# Designing a minibinder against a thioredoxin-like ferredoxin

Our target is the thioredoxin-like [2Fe-2S] ferredoxin from Eubacterium.

Target sequence: MDHLQIEVCVCSACILKGAMDIIDSIESLGEVQDITGLQCSIEIKPVSCLGLPGHGKNSPIVRIGDNIIECATMETVMAHIMALA

Starting binder: GRLRPLFRFLRRMFRRANARRNPETFRRFWLGIVEIVLRAIERELESADPESRRLLRALRPLLQFFRRALRSGNRDDPEFYRERILEALDRA

Computed backbone of the complex, before any changes:
Amino acid sequence: MDHLQIEVCVCSACILKGAMDIIDSIESLGEVQDITGLQCSIEIKPVSCLGLPGHGKNSPIVRIGDNIIECATMETVMAHIMALA
Amino acid sequence: GRLRPLFRFLRRMFRRANARRNPETFRRFWLGIVEIVLRAIERELESADPESRRLLRALRPLLQFFRRALRSGNRDDPEFYRERILEALDRA
Repeated sequence: MDHLQIEVCVCSACILKGAMDIIDSIESLGEVQDITGLQCSIEIKPVSCLGLPGHGKNSPIVRIGDNIIECATMETVMAHIMALA
Repeated sequence: GRLRPLFRFLRRMFRRANARRNPETFRRFWLGIVEIVLRAIERELESADPESRRLLRALRPLLQFFRRALRSGNRDDPEFYRERILEALDRA
């Protein structure tokens, strides 16, 4: 059973550029896992910006497994999730 | 009802996606969404309340045509089907 950890940066710059909307979108996917039959376990971890440069310019920053997504959107994050699920 | 989270999820996805700026991201995103939603319809259609069932019946062929347009890479515009799906969701 696949487990997918999604780390979403919640620093001020990332929040201003939509990090919370990304979190809400992933949560809505989690709410429908039973209905859709998705086998992948999804875990969302809000994180501080430790060790990652470029906040502001590259915000919002999201990490999915080993992949870092800069200038993330709901669409890019979901596309990565769907590719791995 | 029980399917309210599914319809909320679909509305969120269909309202916010940027169809034209990221062609590869667009295709990957929507194929993923369409596949999980068609599975959900298959699982839930018989047990859904009448109002939800009516919406699912309206959505299924639109999603099937949308999937075909996304897969074809041809002149059919998937955006036409995305708009029709959103209209159906907003009516409900």

Every structure and every effect on binding here comes from computation, not from measurement.

## The binder's first helix

In step 1 we change Pro5 to Gly and Phe9 to His, both in binder helix 1, and predicted binding is weaker. Neither the start nor the variant settles into a reliable position on the target, so we have no contacts to explain why.

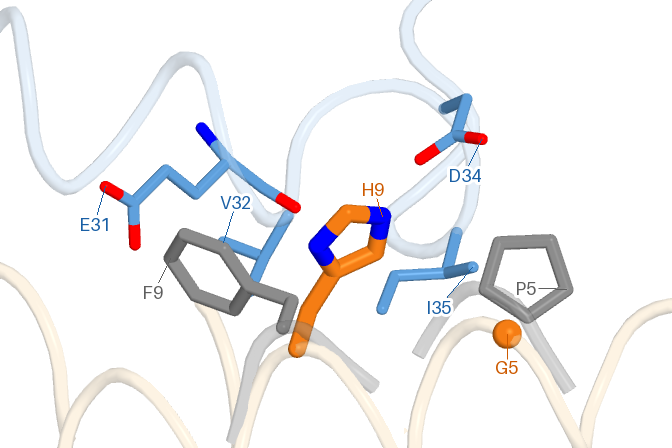
Pro5 to Gly and Phe9 to His near target Glu31, Val32, Asp34 and Ile35, with the old binder laid onto the new pose; old side chains are gray, new ones orange and target residues blue. These views use one predicted model apiece and draw its polar contacts as dashes; only those that persist from model to model count as bonds in the text.

Step 2 tries Pro5 to Tyr with Arg12 to Asn in the same helix. This too is expected to be a weaker binder. Its placement is just as uncertain, and the start remains our working design.

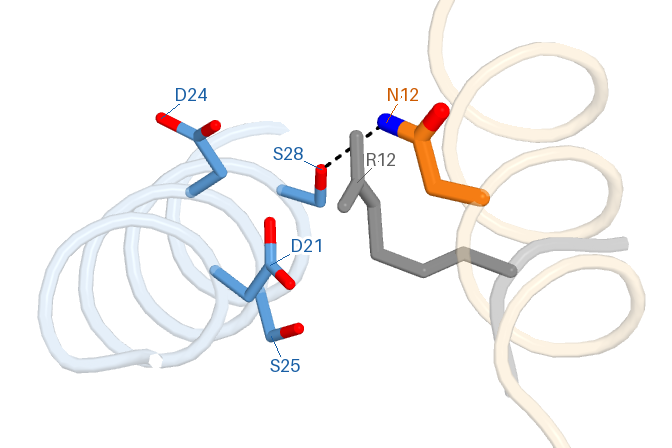
Arg12 to Asn, with target Asp21, Asp24, Ser25 and Ser28.

## Helix 2 and its surroundings

Step 3 changes Thr25 to Ala and Phe26 to Tyr in helix 2, and the modelled interface improves greatly. We now have a well-defined complex, with Ala25 against target Glu75 and Thr76, and Tyr26 against Glu75. Alanine is small and favors helices, so it may allow a closer approach, although we cannot separate the two mutations. Both enter the working design.

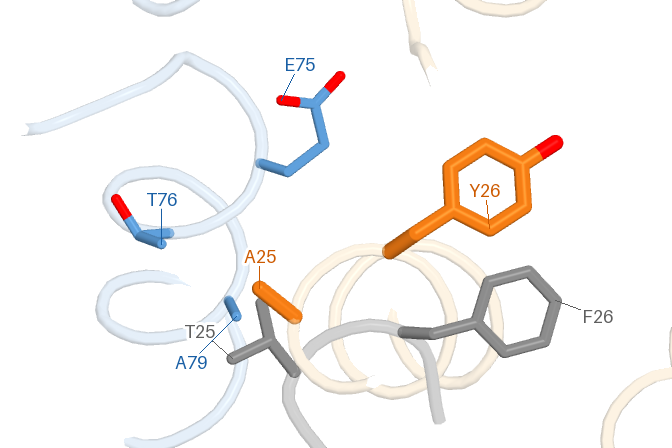
Thr25 to Ala and Phe26 to Tyr, with target Glu75, Thr76 and Ala79.

With Arg8 to Gln and Ala25 to Asp in step 4, predicted binding is much weaker. Position 8 loses its marginal contact with target Glu31. Asp25 hydrogen-bonds to target Thr76 but no longer rests on Glu75, whose negative charge may repel it. Binder Phe29 also leaves target Ala79. New hydrogen bonds, then, do not guarantee a better design.

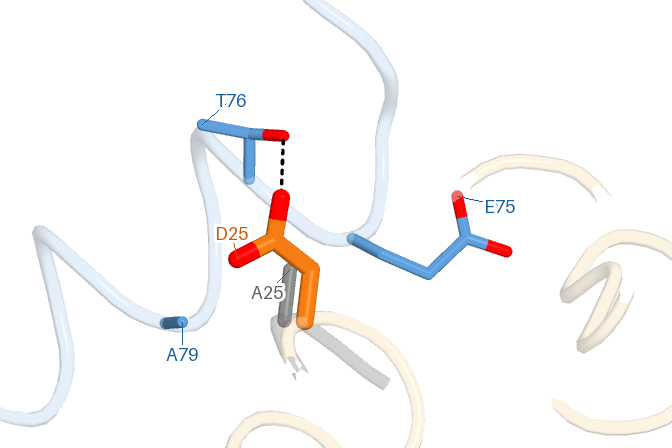
Ala25 to Asp, with target Glu75, Thr76 and Ala79.

Step 5 combines Arg21 to Met, Gly32 to Asn and Arg43 to Pro, and is predicted to destabilize the complex severely. No dependable binding mode remains. In the working design, Arg21, in the loop before helix 2, forms a salt bridge with target Glu75; Gly32 grazes target Met82; and Arg43 hydrogen-bonds to the backbone of target Ile35 and Thr36. Proline cannot donate those bonds and tends to break helices, making it a plausible culprit.

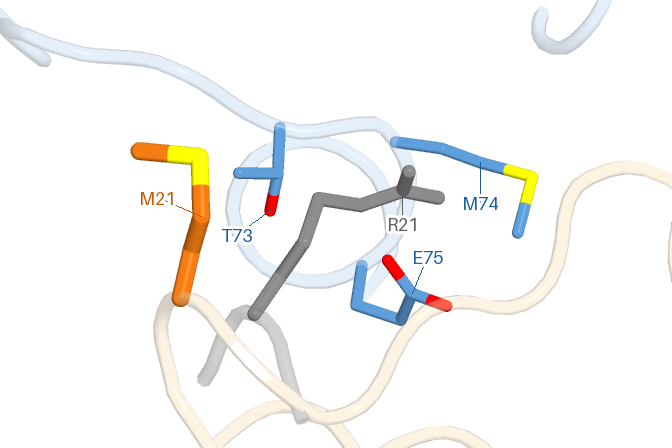
Arg21 to Met, with target Thr73, Met74 and Glu75.

Step 6 brings Arg2 to Tyr, Ala25 to Tyr and Ile33 to Val. The modelled interface deteriorates sharply, and the binder's position becomes uncertain. Arg2, near the start of the chain, only brushed target Ile35, while Ile33 lay against target Met82. Valine shortens that reach, and tyrosine may be too large for alanine's place beside target Glu75 and Thr76.

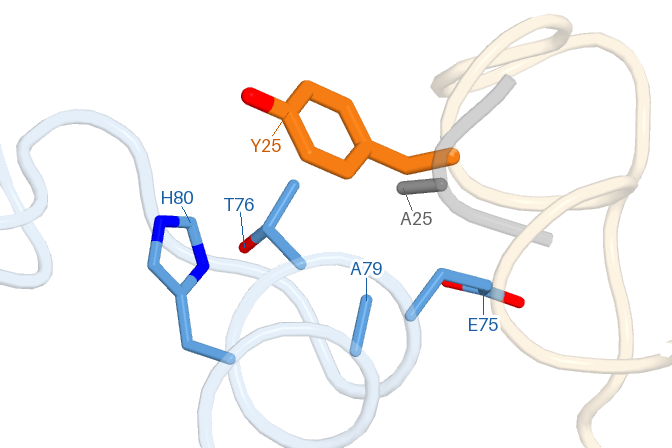
Ala25 to Tyr, with target Glu75, Thr76, Ala79 and His80.

In step 7, Phe9 to Asn, Ala25 to Ile and Phe29 to Trp give what is expected to be a far weaker binder. Again no clear pose emerges. Phe9 covered target Ser28, Leu29 and Val32, and Phe29 covered target Met74, Met78 and Ala79. We have made one largely hydrophobic contact polar and added bulk at two others, and any of these could be responsible.

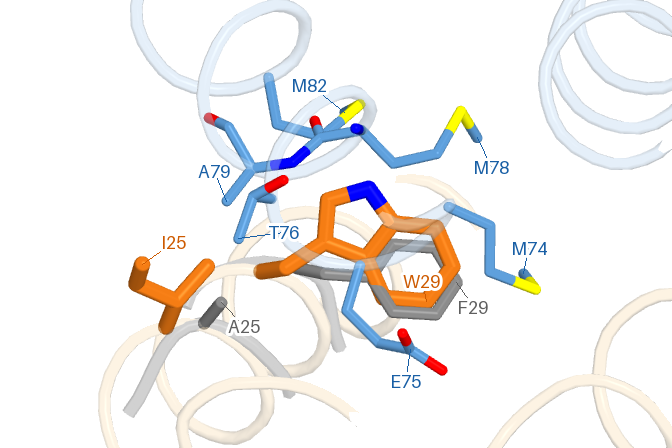
Phe29 to Trp and Ala25 to Ile, with the variant laid onto the earlier pose beside target Met74, Glu75, Thr76, Met78, Ala79 and Met82.

## Facing the target from Asp21 to Ser28

Step 8 changes Met13 to Asn in helix 1 and Arg57 to Glu in helix 3, and predicted binding is stronger. Met13 lay against target Ser25 and Met74; Asn13 instead hydrogen-bonds to target Ser28. A short amide seems well suited to this serine-lined surface. Binder Phe29 also picks up target Glu75. Position 57 makes no lasting contact before or after, though an indirect contribution is possible. We carry both mutations forward.

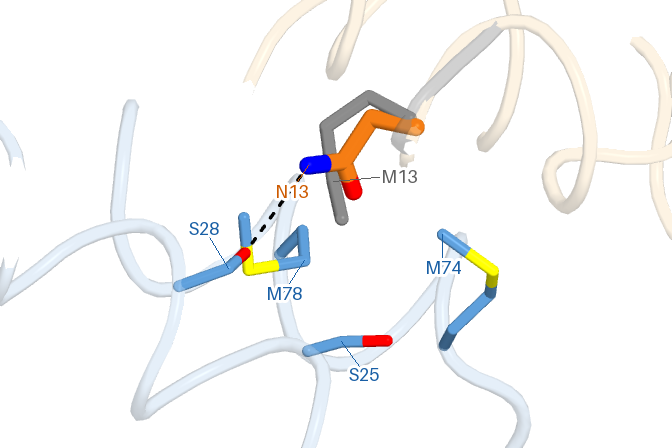
Met13 to Asn, with target Ser25, Ser28, Met74 and Met78.

For step 9 we take Arg2 to Lys and Arg16 to Gln, and the modelled interface deteriorates. Lys2 skims target Ile35 just as arginine did. In helix 1, Gln16 still touches target Met74 but gives up arginine's salt bridge to target Asp21 and its hydrogen bond to that residue's backbone. Losing the positive charge beside an acidic patch is the likely cost.

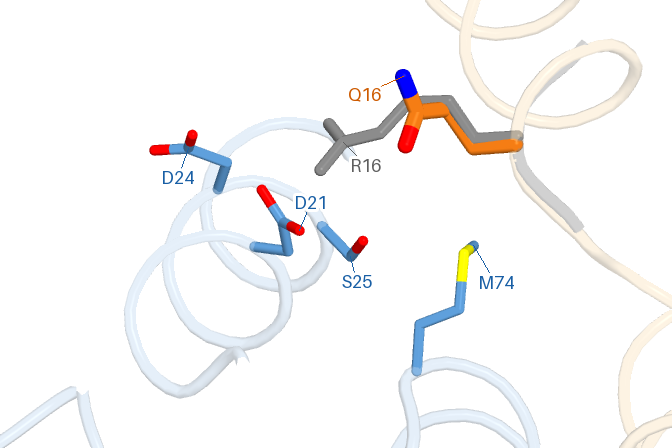
Arg16 to Gln, with target Asp21, Asp24, Ser25 and Met74.

Step 10, with Arg16 to Asn, Arg21 to Glu and Gly32 to Phe, is predicted to destabilize the complex greatly. Asn16 merely rests on target Asp21, and Glu21 keeps contact with target Thr73 but cannot pair with the like-charged Glu75. Phe32 reaches target Thr36 and Met82, yet binder Ile33 loses Met82 and Phe29 loses Ala79. The new ring may displace existing packing while the charge pairs disappear.

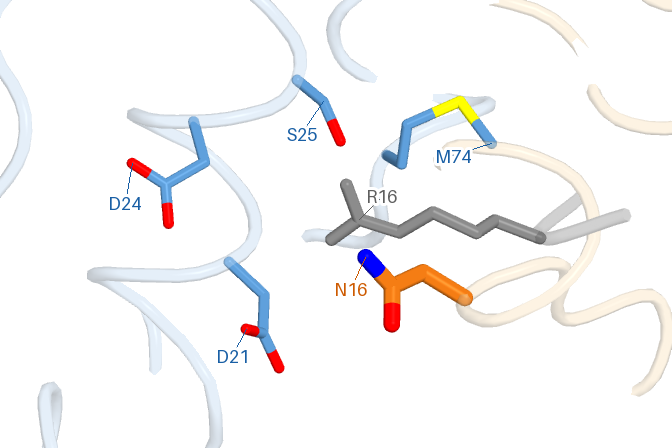
Arg16 to Asn, with target Asp21, Asp24, Ser25 and Met74.

## Across both contacting helices

In step 11 we make Arg8 to Lys, Phe9 to Leu and Ile36 to Leu, and the result is expected to be a stronger binder. Lys8 preserves the salt bridge that Arg8 by now makes with target Glu31, and Leu9 covers the same target residues as phenylalanine: Ser28, Leu29 and Val32. In helix 2, Leu36 stays on target Thr36 and exchanges Met82 for Leu38.

Nearby, binder Pro5 gains target Glu31, Leu6 shifts from target Ile35 to Val32, and Asn13 adds a hydrogen bond to target Ser25. These conservative mutations seem to refine the fit, and all three join the working design.

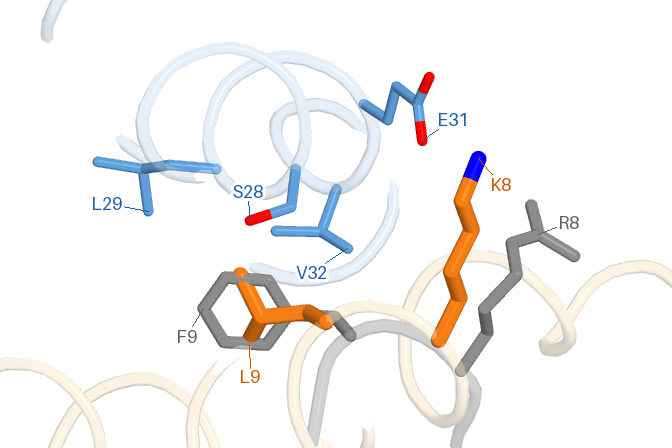
Phe9 to Leu and Arg8 to Lys, with target Ser28, Leu29, Glu31 and Val32.

Predicted binding is weaker in step 12, which combines Arg16 to Gln, Tyr26 to Gln and Ile33 to Leu. Arg16 now pairs with target Asp24; glutamine loses that salt bridge and hardly reaches Met74. Gln26 only grazes target Glu75, while Leu33 maintains contact with target Met82. Once more, removing the charge at position 16 accompanies a setback, though the missing ring at 26 may contribute.

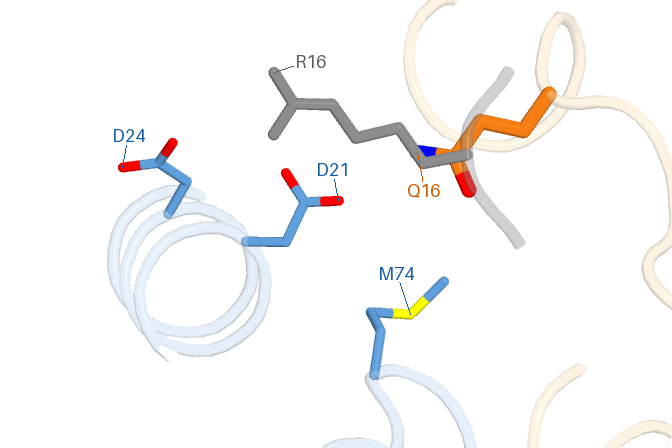
Arg16 to Gln, with target Asp21, Asp24 and Met74.

Step 13 pairs Ala17 to Gly with Leu36 to Ile. The modelled interface deteriorates badly, leaving no trustworthy pose. Ala17, in the loop after helix 1, touched target Met74, and Leu36 lay on target Thr36 and Leu38. Earlier designs docked with isoleucine at 36, so suspicion falls on glycine, which removes a methyl group and may loosen the loop.

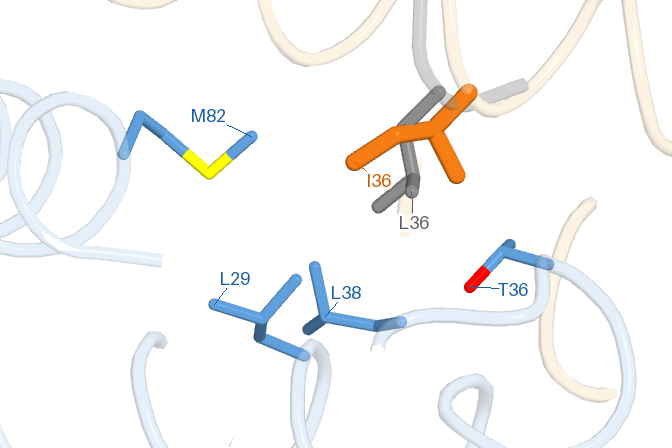
Leu36 to Ile, with target Leu29, Thr36, Leu38 and Met82.

Pro5 to Val, Leu9 to Ser and Arg21 to Lys make up step 14, and predicted binding is far weaker. The binder has no settled position. Pro5 had rested on target Glu31 and Ile35, and lysine at least retains the charge that faced target Glu75. Serine, however, is too small and polar to cover target Leu29 and Val32 as Leu9 did, which may be the larger loss.

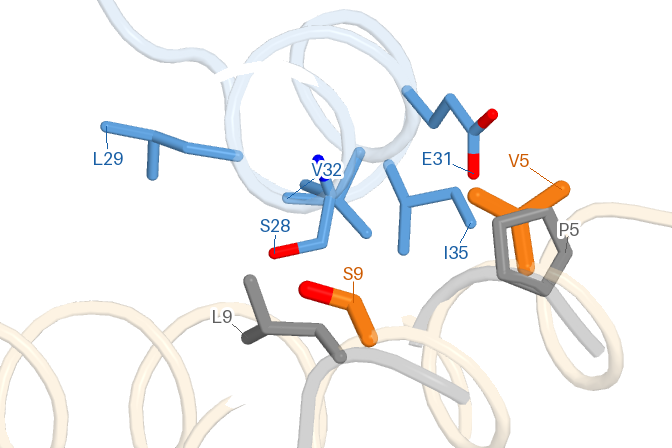
Leu9 to Ser and Pro5 to Val, with the variant laid onto the earlier pose beside target Ser28, Leu29, Glu31, Val32 and Ile35.

## Around the target's methionines

Step 15 introduces Ala17 to Met and Phe29 to Ser, which together are predicted to destabilize the complex. Met17 extends beyond target Met74 to Glu75 and Met78. Ser29 keeps target Met78 and Ala79 but loses Met74 and Glu75, and binder Ile33 slips from target Met82 to Met78. The longer loop residue apparently cannot replace the aromatic ring.

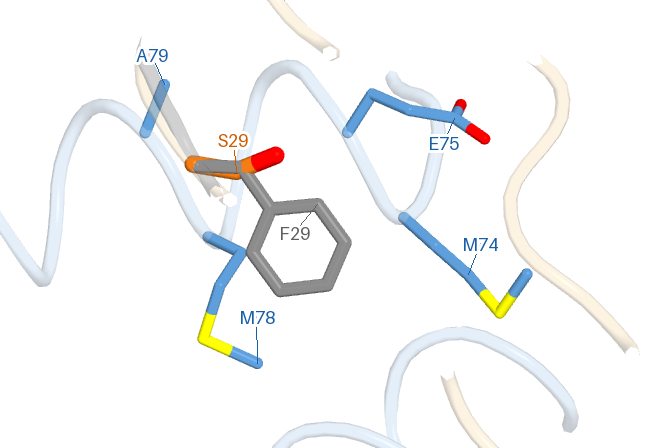
Phe29 to Ser, with target Met74, Glu75, Met78 and Ala79.

With Leu36 to His and Ala40 to His, step 16 is expected to be a much weaker binder. We can no longer place it with confidence. Along helix 2, Leu36 met target Thr36 and Leu38, and Ala40 met target Ile35 and Thr36. Polar rings probably suit this close, largely nonpolar packing poorly.

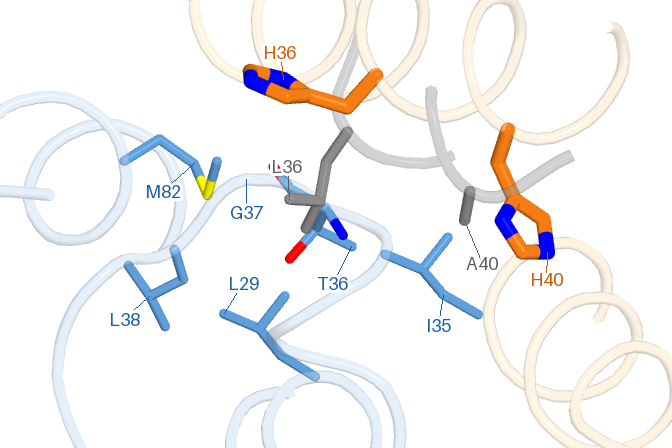
Leu36 to His and Ala40 to His, with target Leu29, Ile35, Thr36, Gly37, Leu38 and Met82.

## Helix 1 and the adjoining loop

Step 17 changes Arg12 to Tyr and Arg21 to Asn, and predicted binding is essentially unchanged. Tyr12 lies on target Asp24 and Ser25, where arginine had no lasting contact, but binder Arg16 loses its salt bridge to Asp24. Asn21 leaves target Thr73 and trades the salt bridge with Glu75 for a hydrogen bond. Gains and losses may cancel, and we keep the working design as it is.

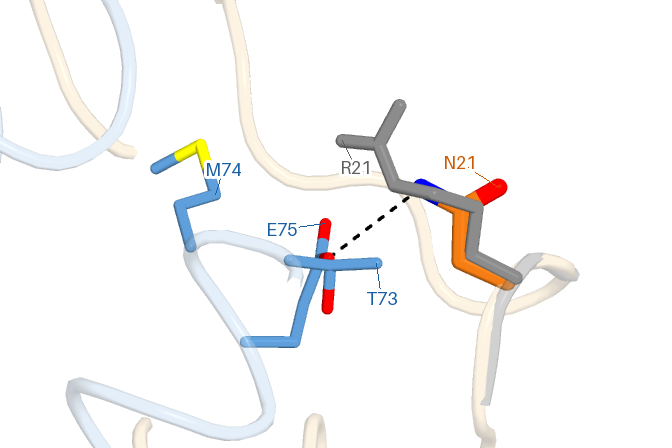
Arg21 to Asn, with target Thr73, Met74 and Glu75.

In step 18, Arg12 to Asn, Asn13 to Arg and Ile33 to Arg are predicted to destabilize the complex severely. The pose becomes unreliable. Arg12 had no stable partner, but Asn13 hydrogen-bonded to target Ser25 and Ser28 while touching Met74, and Ile33 lay on target Met82. Long, charged arginines plausibly fit neither site.

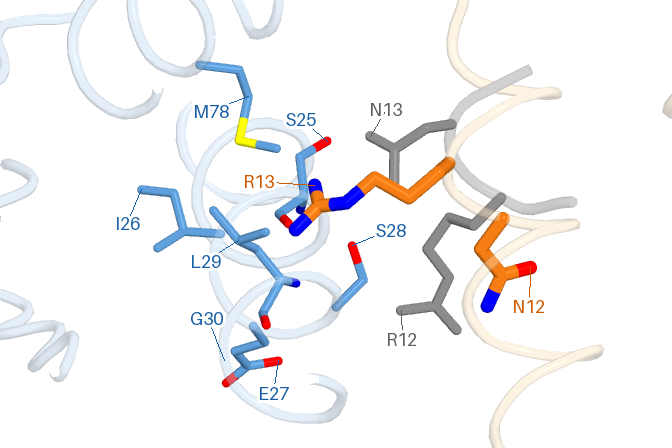
Asn13 to Arg and Arg12 to Asn, with the variant laid onto the earlier pose beside target Ser25, Ile26, Glu27, Ser28, Leu29, Gly30 and Met78.

## The whole interface

Our best design is the one from step 11. It carries Arg8 to Lys, Phe9 to Leu, Met13 to Asn, Thr25 to Ala, Phe26 to Tyr, Ile36 to Leu and Arg57 to Glu. Its predicted binding is far stronger than that of the start, with a confidently modelled interface.

Final binder: GRLRPLFKLLRRNFRRANARRNPEAYRRFWLGIVELVLRAIERELESADPESRRLLEALRPLLQFFRRALRSGNRDDPEFYRERILEALDRA

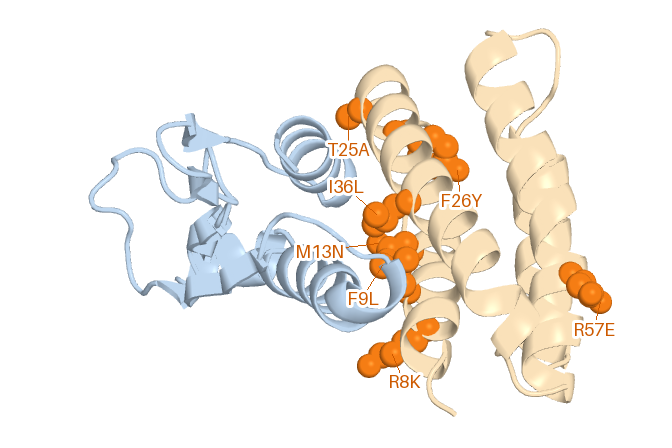
The final complex, with the target pale blue, the binder pale orange and side chains that differ from the start as orange spheres.

So what does this target want? Our mutations came in groups, so single-position preferences are inferences. The predictions favor hydrophobic side chains along two binder helices: Leu9 on target Leu29 and Val32, Phe29 on target Met74, Met78 and Ala79, Ile33 on target Met82, and Leu36 on target Thr36 and Leu38. Small alanines suit the close approaches at binder positions 17, 25 and 40, with Tyr26 lying against target Glu75.

Around that core, they favor a short amide at position 13 for target Ser25 and Ser28, and positive charges at 8 and 16 for target Glu31 and the Asp21/Asp24 patch. Arg43 reaches the target's backbone at Thr36. Arg21 pairs with target Glu75, though a neutral hydrogen-bonding residue may also serve.

The predictions argue against acidic residues facing target Glu75, bulk at binder positions 25 and 40, polar replacements at 9, 29, 33 and 36, and loss of the charge at 16. Glycine at 17 and proline within helix 2 also look best avoided.